Scientist: A phenylalanine sits among arginines on one helix of our target, a nucleotidyltransferase domain-containing protein from Caldithrix abyssi.

The target sequence is: MPAGYRDRIIKIIREIIPDPQLKIILYGSRARGDAHATSDFDIAIDLSEKIPARFISRIKEKLENSDIPYKVDIVDLNGISEELKQRIIREGKLW

The starting nanobody, numbered sequentially, is: QVQLQESGGGLVQPGGSLRLSCAASGSISSDYNVGWYRQAPGKQREPVAISLSDGGTLYAEPVKGRFTISRDNAQNKVYLQMNSLKPEDTAVYYCWLLEKRTGAVSWGQGTQVTVSS

Backbone model:
């Protein structure tokens, strides 16, 4: 079984949002390829419509309480500024 | 593999109540998340409610205070009590179950709920 941080992050997200149409997108320094060993994971998720805020909050809580030794930032692609959305579209990689 | 079957849908007037049931067949551990999604005609499927294995519950904003998810682990059943129903609650309701150890997700076939006078 692969045991990577990518797979663990995806598992936590899908435990709350199991919809197969959910897109999970890595962006920021790890997507650009200029990350440090200690860099955050910047993650955007997209279900075509805005995700209920409490679902997002629960995902953040589970990531914080997990054994993942990095900060994982989660945003809803459909709940952020247009500027950030365009940056994520430009540099993001589908997980 | 767990198979899920919903029941309890139907036609109801605004302000009415329905209780959806989701029966899981097969052997499952008690360490599972379970929930309900709905899909209205011409719209994307949306989350409605989730019951987490740790006892937590979450609800989408339009249904909070009106819908209640519950589970009966002894019978492997999940319920969605829907009160104060509105026409915008009209949708096919799907239950889903995620086994946390394996990550396996099962979906039901859906049950129609129609809220109309």
């Amino acid at each position: 079984m692969p045991a990577g941080y990518r797979d663990r992050i995806i598992k936590i997200i899908r435990e709350i949002i199991p919809d197969p149409q959910l897109k999970i997108i890595l962006y920021g320094s790890r997507a650009r390829g200029d990350a440090h060993a200690t860099s955050d994971f910047d993650i955007a998720i997209d279900l075509s419509e805005k995700i209920p805020a409490r679902f997002i909050s629960r995902i953040k809580e589970k990531l914080e309480n997990s054994d993942i030794p990095y900060k994982v930032d989660i945003v809803d692609l459909n709940g952020i500024s247009e500027e950030l959305k365009q940056r994520i579209i430009r540099e993001g990689k589908l997980w | 593999q767990v198979q899920l079957q919903e029941s309890g849908g139907g036609l109801v007037q605004p302000g009415g109540s329905l209780r959806l049931s989701c029966a899981a067949s097969g052997s499952i551990s008690s360490d599972y998340n379970v929930g309900w999604y709905r899909q209205a005609p011409g719209k994307q499927r949306e989350p409605v409610a989730i019951s987490l294995s740790d006892g937590g519950t979450l609800y989408a904003e339009p249904v909070k205070g009106r819908f209640t998810i519950s589970r009966d682990n002894a019978q492997n059943k999940v319920y969605l009590q829907m009160n104060s129903l509105k026409p915008e609650d009209t949708a096919v309701y799907y239950c889903w179950l995620l086994e946390k150890r394996t990550g396996a997700v099962s979906w039901g076939q859906g049950t129609q709920v129609t809220v109309s006078s």

Colleague: That is the target's Phe55, near its Arg54 and Arg58. The site also includes a helix bearing Lys11, Glu15 and Ile16, and a loop with Pro18 and Asp19. Every structure and outcome here is a computed prediction, with no binding measured.

Scientist: What about aspartate in place of the binder's Leu58, with tyrosine in place of Gly103?

Colleague: Leu58, in CDR2, rests against the target's Phe55 and Arg58; Gly103, in CDR3, has no steady contact. The modelled interface improves greatly, making this mutant the parent. Asp58 keeps those contacts, adds the target's Arg54 and forms a salt bridge with its Arg58, while the binder's Asp54 switches from that arginine to the target's Lys62. Tyr103 lies against the target's Lys11 and Glu15, hydrogen-bonding to the latter. Charge pairing and added surface could both contribute.

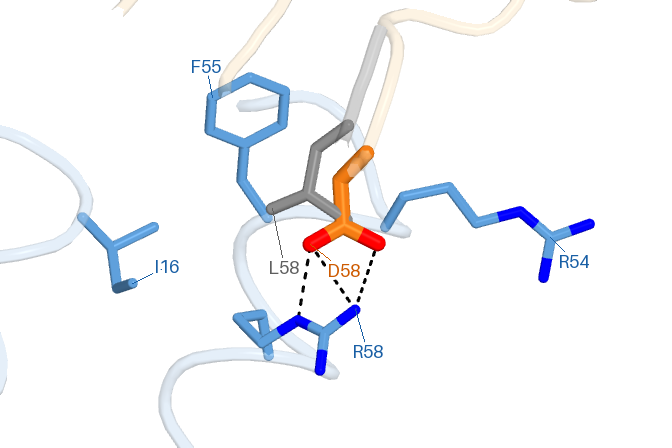
Aspartate in place of Leu58, near the target's Phe55 and Arg58, with the old side chain gray, the new orange and target residues blue. Throughout, dashed lines are the polar contacts of just the one model drawn; only those that persist from model to model count as bonds in the text.

Scientist: And valine in place of Leu52, with isoleucine in place of Leu98?

Colleague: These binder leucines touch the target's Arg58 and Glu15, respectively. The mutant is far inferior by the score. Both contacts persist, but the binder's Asp58 stops packing against the target's Arg58. Shorter valine may support that arginine poorly, though neither swap is isolated.

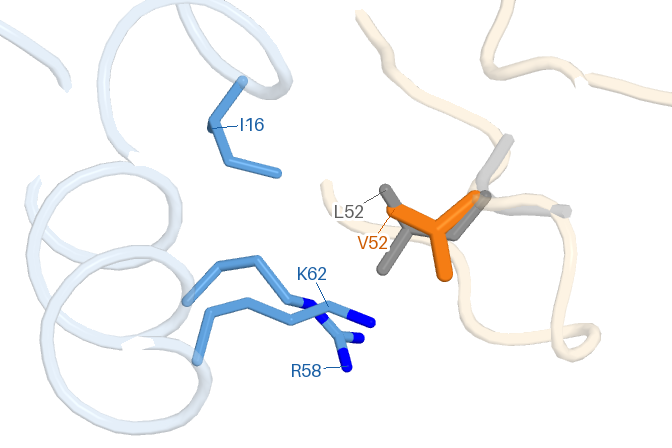
Valine in place of Leu52, near the target's Ile16, Arg58 and Lys62.

Scientist: Leucine in place of Ile50, plus arginine in place of Trp96?

Colleague: The binder's Ile50 nestles against the target's Ile16 and Phe55, and Trp96 covers the target's Pro18. The pair is predicted to be strongly deleterious, with no reliable placement of the nanobody. Aromatic rings stack well on proline, so arginine may substitute badly, or leucine may fit its hydrophobic patch poorly.

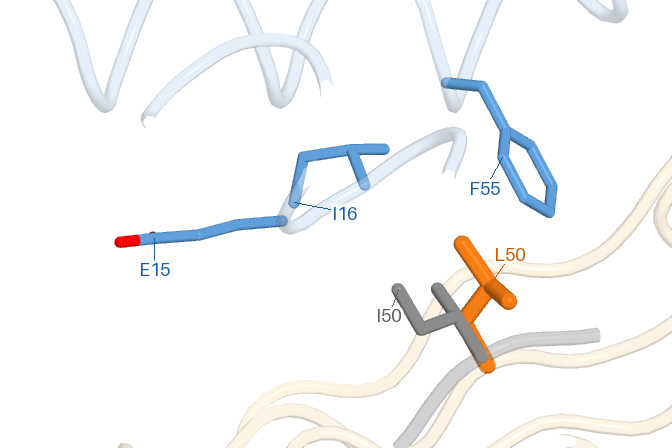
Leucine in place of Ile50, overlaid on the parent's pose near the target's Ile16 and Phe55.

Scientist: Suppose we put histidine in place of Asn33 and phenylalanine in place of Trp96?

Colleague: Asn33, in CDR1, hydrogen-bonds to the backbone of the target's Glu15, and Trp96 meets the target's Pro18. The modelled interface deteriorates sharply, and the docking becomes uncertain. Histidine may miss the backbone bond, or the smaller ring may cover too little proline.

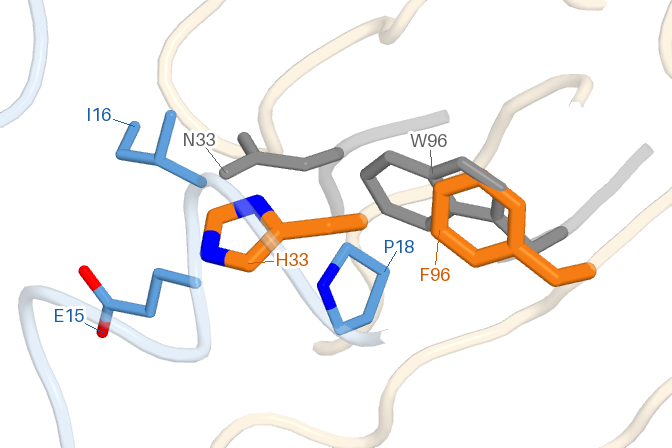
Histidine in place of Asn33 and phenylalanine in place of Trp96, near the target's Glu15 and Pro18.

Scientist: What does isoleucine in place of Asp31 do?

Colleague: This CDR1 aspartate makes no consistent target contact. The swap is predicted to be beneficial and joins the parent. Ile31 makes none either, but the neighbouring Tyr32 now leans on the target's Glu15, suggesting an indirect effect through the loop.

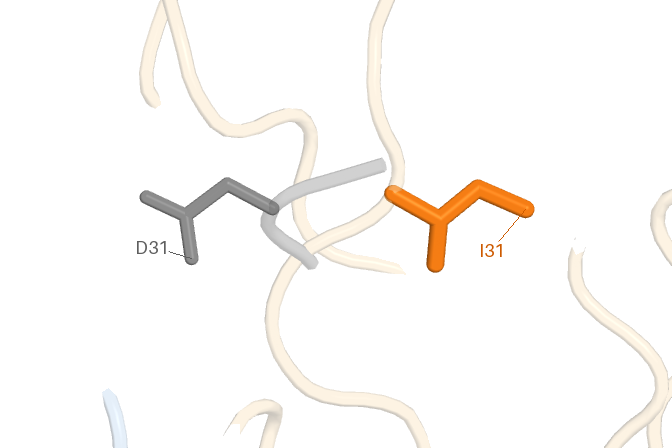
Isoleucine in place of Asp31, with the old binder overlaid on the new pose and no target residue close enough to draw.

Scientist: Methionine in place of Asn33, together with serine in place of Gly56?

Colleague: The binder's Asn33 bonds to the target's Glu15 backbone, while Gly56 grazes the target's Arg58. By the score this is much inferior, and no dependable pose emerges. Methionine cannot reproduce the amide's hydrogen bond, although losing glycine's flexibility could also matter.

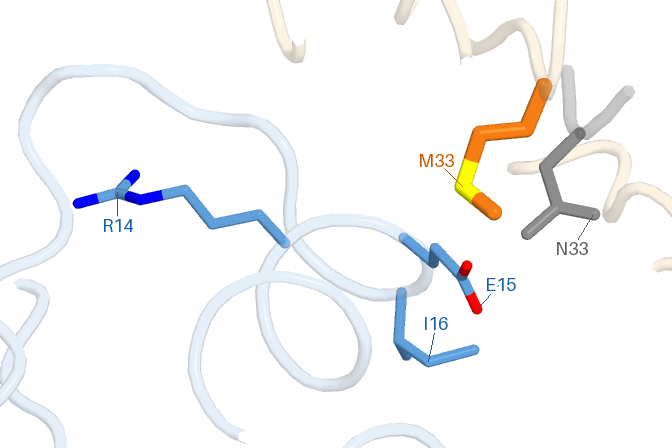
Methionine in place of Asn33, near the target's Arg14, Glu15 and Ile16.

Scientist: How about glutamine in place of Tyr32 and lysine in place of Tyr59?

Colleague: The binder's Tyr32 lies against the target's Glu15; Tyr59 only brushes the target's Arg54 and Phe55. Together they are predicted to be neutral, so the parent stays. Gln32 hydrogen-bonds to that glutamate, perhaps compensating for the lost ring, and Lys59 remains peripheral.

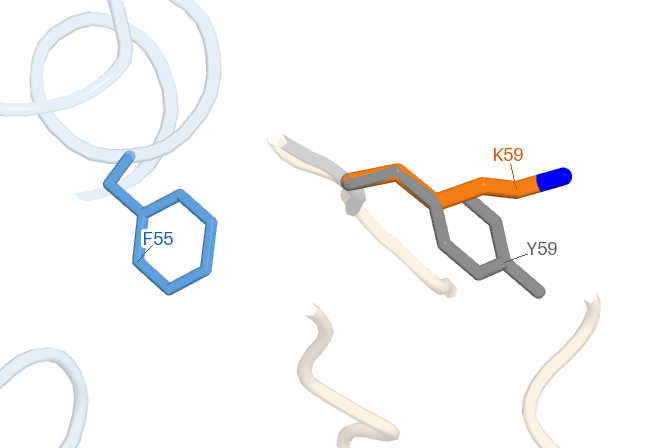
Lysine in place of Tyr59, near the target's Phe55.

Scientist: Threonine in place of Asn33, with isoleucine in place of Asp58?

Colleague: The binder's Asn33 holds the target's Glu15 backbone; Asp58 touches the target's Arg54 and pairs with its Arg58. The modelled interface deteriorates badly, leaving no trustworthy pose. Threonine may be too short for the hydrogen bond, and isoleucine cannot form a salt bridge.

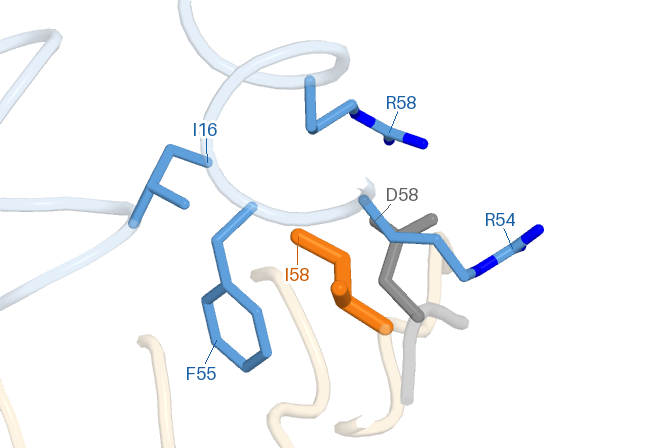
Isoleucine in place of Asp58, near the target's Arg54, Phe55 and Arg58.

Scientist: And isoleucine in place of Asp58 alongside tyrosine in place of Ile50?

Colleague: Asp58 has that salt bridge, and Ile50 contacts the target's Ile16 and Phe55. This mutant is far inferior by the score, its placement unresolved. Tyrosine may crowd the hydrophobic patch, but the missing charge is an equally possible cause.

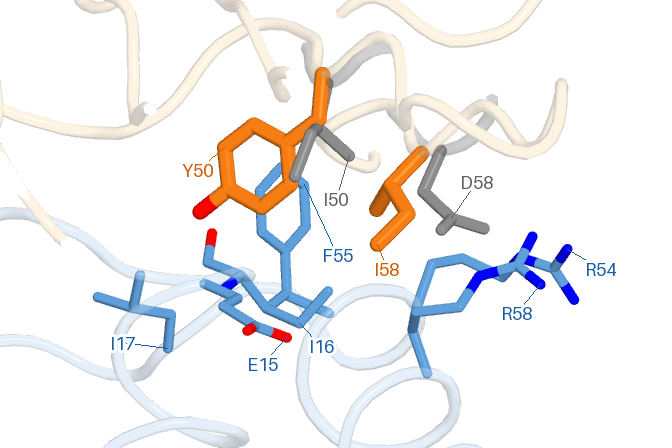
Tyrosine in place of Ile50 and isoleucine in place of Asp58, overlaid on the parent's pose near the target's Ile16, Phe55 and Arg58.

Scientist: Tryptophan in place of Asp58, and histidine in place of Leu98?

Colleague: The binder's Asp58 faces the two target arginines, and Leu98 rests on the target's Glu15. These swaps are predicted to be highly deleterious, with no convincing pose. Tryptophan trades charge for bulk, and histidine makes an aliphatic contact polar; either might be responsible.

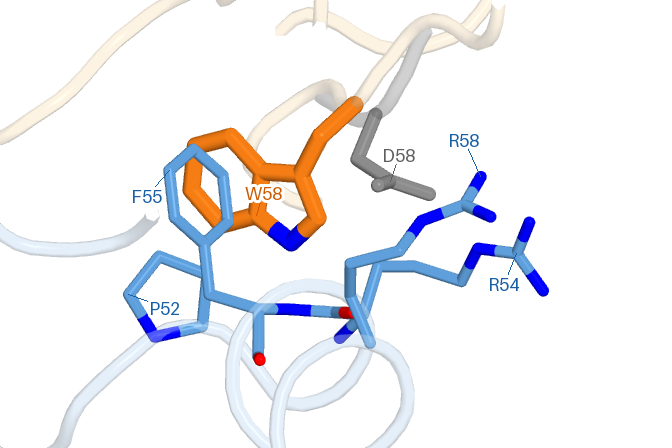
Tryptophan in place of Asp58, overlaid on the parent's pose near the target's Arg54, Phe55 and Arg58.

Scientist: What happens with aspartate in place of Glu99?

Colleague: Glu99, in CDR3, has no lasting target contact. The modelled interface is essentially unchanged, and the parent keeps glutamate. Asp99 also stays clear of the target and retains the charge, which probably explains it.

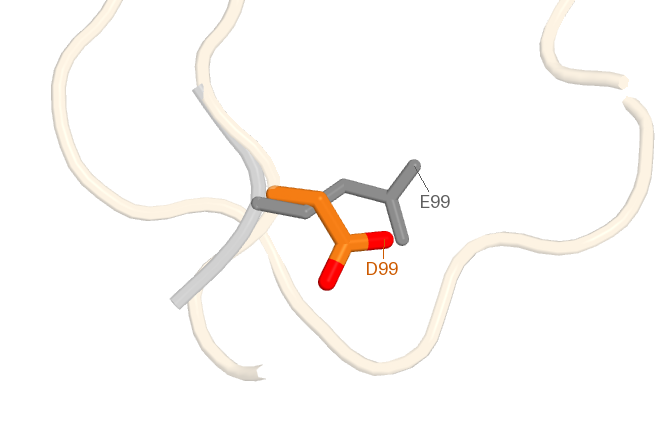
Aspartate in place of Glu99, with no target residue close enough to draw.

Scientist: Phenylalanine in place of Leu52?

Colleague: The binder's Leu52 sits against the target's Arg58. This single swap is predicted to be severely deleterious, leaving the docking uncertain. Given the valine mutant too, the space seems to suit leucine's size and shape.

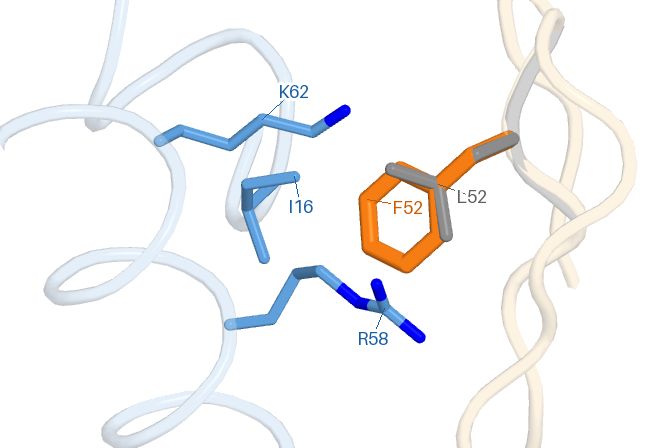
Phenylalanine in place of Leu52, overlaid on the parent's pose near the target's Ile16, Arg58 and Lys62.

Scientist: Asparagine in place of Tyr32, with arginine in place of Tyr103?

Colleague: Both binder tyrosines contact the target's Glu15, and Tyr103 also reaches its Lys11. The modelled interface deteriorates greatly, with no settled pose. Arginine might repel that lysine, or removing both rings might cost too much packing.

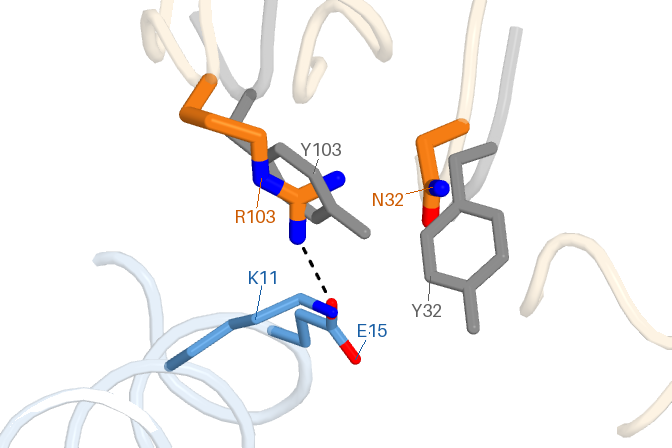
Asparagine in place of Tyr32 and arginine in place of Tyr103, near the target's Lys11 and Glu15.

Scientist: Alanine in place of Val34, plus isoleucine in place of Leu98?

Colleague: The binder's Val34 has no regular target contact, while Leu98 touches the target's Glu15. The mutant is superior by the score and becomes the parent. Ile98 keeps that contact and Ala34 gains none, so the contacts don't explain the gain. Isoleucine's acceptance here casts suspicion on Val52 in the earlier pairing, unless Ala34 compensates.

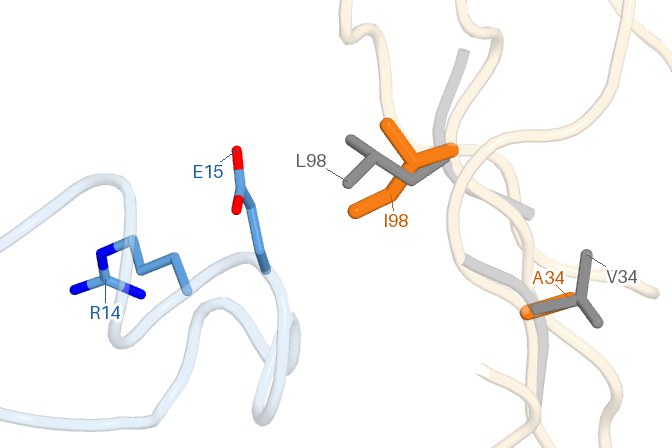
Alanine in place of Val34 and isoleucine in place of Leu98, near the target's Arg14 and Glu15.

Scientist: Glutamate in place of Tyr103?

Colleague: The tyrosine spans the target's Lys11 and Glu15. The swap is predicted to be neutral, so tyrosine stays. Glu103 forms a salt bridge with that lysine, apparently offsetting the lost packing.

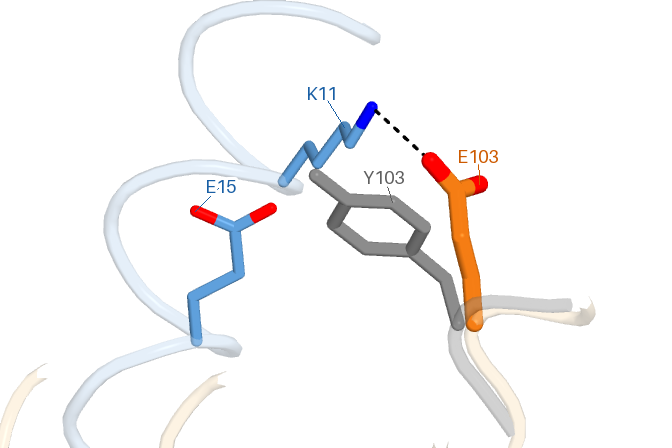
Glutamate in place of Tyr103, near the target's Lys11 and Glu15.

Scientist: And glutamine in place of Asp58?

Colleague: The binder's Asp58 contacts the target's Arg54, Phe55 and Arg58, with a salt bridge to the last. By the score, the mutant is far inferior. The nanobody docks differently, with Gln58 merely skimming the target's Pro18. The negative charge probably helps anchor the pose, although the original leucine held it without one.

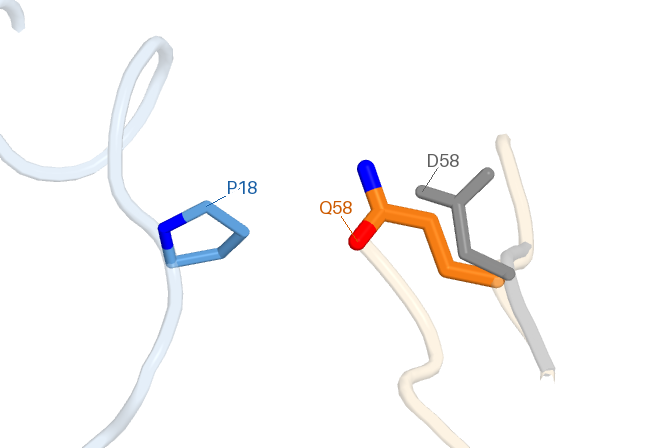
Glutamine in place of Asp58, near the target's Pro18, with the old binder overlaid on the new pose.

Scientist: Which design comes out best overall?

Colleague: The parent carrying Ile31, Ala34, Asp58, Ile98 and Tyr103. It is far superior to the start by the score, with a confidently modelled interface.

Its sequence is: QVQLQESGGGLVQPGGSLRLSCAASGSISSIYNAGWYRQAPGKQREPVAISLSDGGTDYAEPVKGRFTISRDNAQNKVYLQMNSLKPEDTAVYYCWLIEKRTYAVSWGQGTQVTVSS

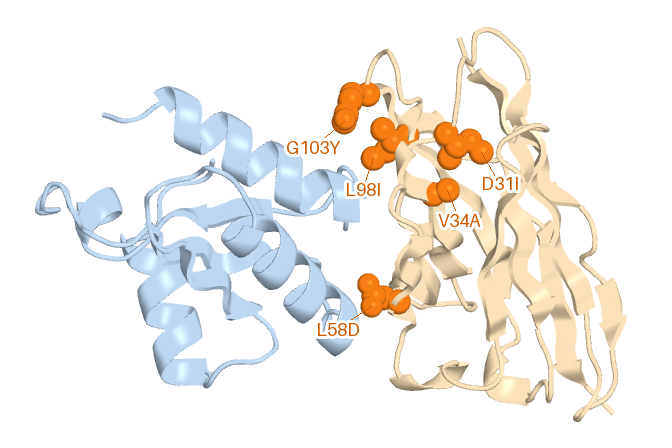
The final complex, target pale blue and binder pale orange, with side chains that differ from the start as orange spheres.

Scientist: So what does this target want from a binder?

Colleague: Around the target's Phe55, the predictions favor hydrophobic packing from the binder's Pro47 and Ile50, leucine at 52, and aspartates at 58 and 54 facing the target's Arg58 and Lys62. At the target's Glu15, they favor the binder's Asn33 bonding to the backbone and an aliphatic residue at 98, with tyrosine or glutamate at 103 reaching the target's Lys11. The binder's Trp96, Val105 and Trp107 cover the target's Pro18, and its Arg45 pairs with the target's Asp19.

The clearest things to avoid are phenylalanine at binder position 52 and glutamine at 58. The predictions also disfavor replacing Asn33, Ile50 or Trp96, or putting arginine at 103, though that evidence comes only from paired swaps.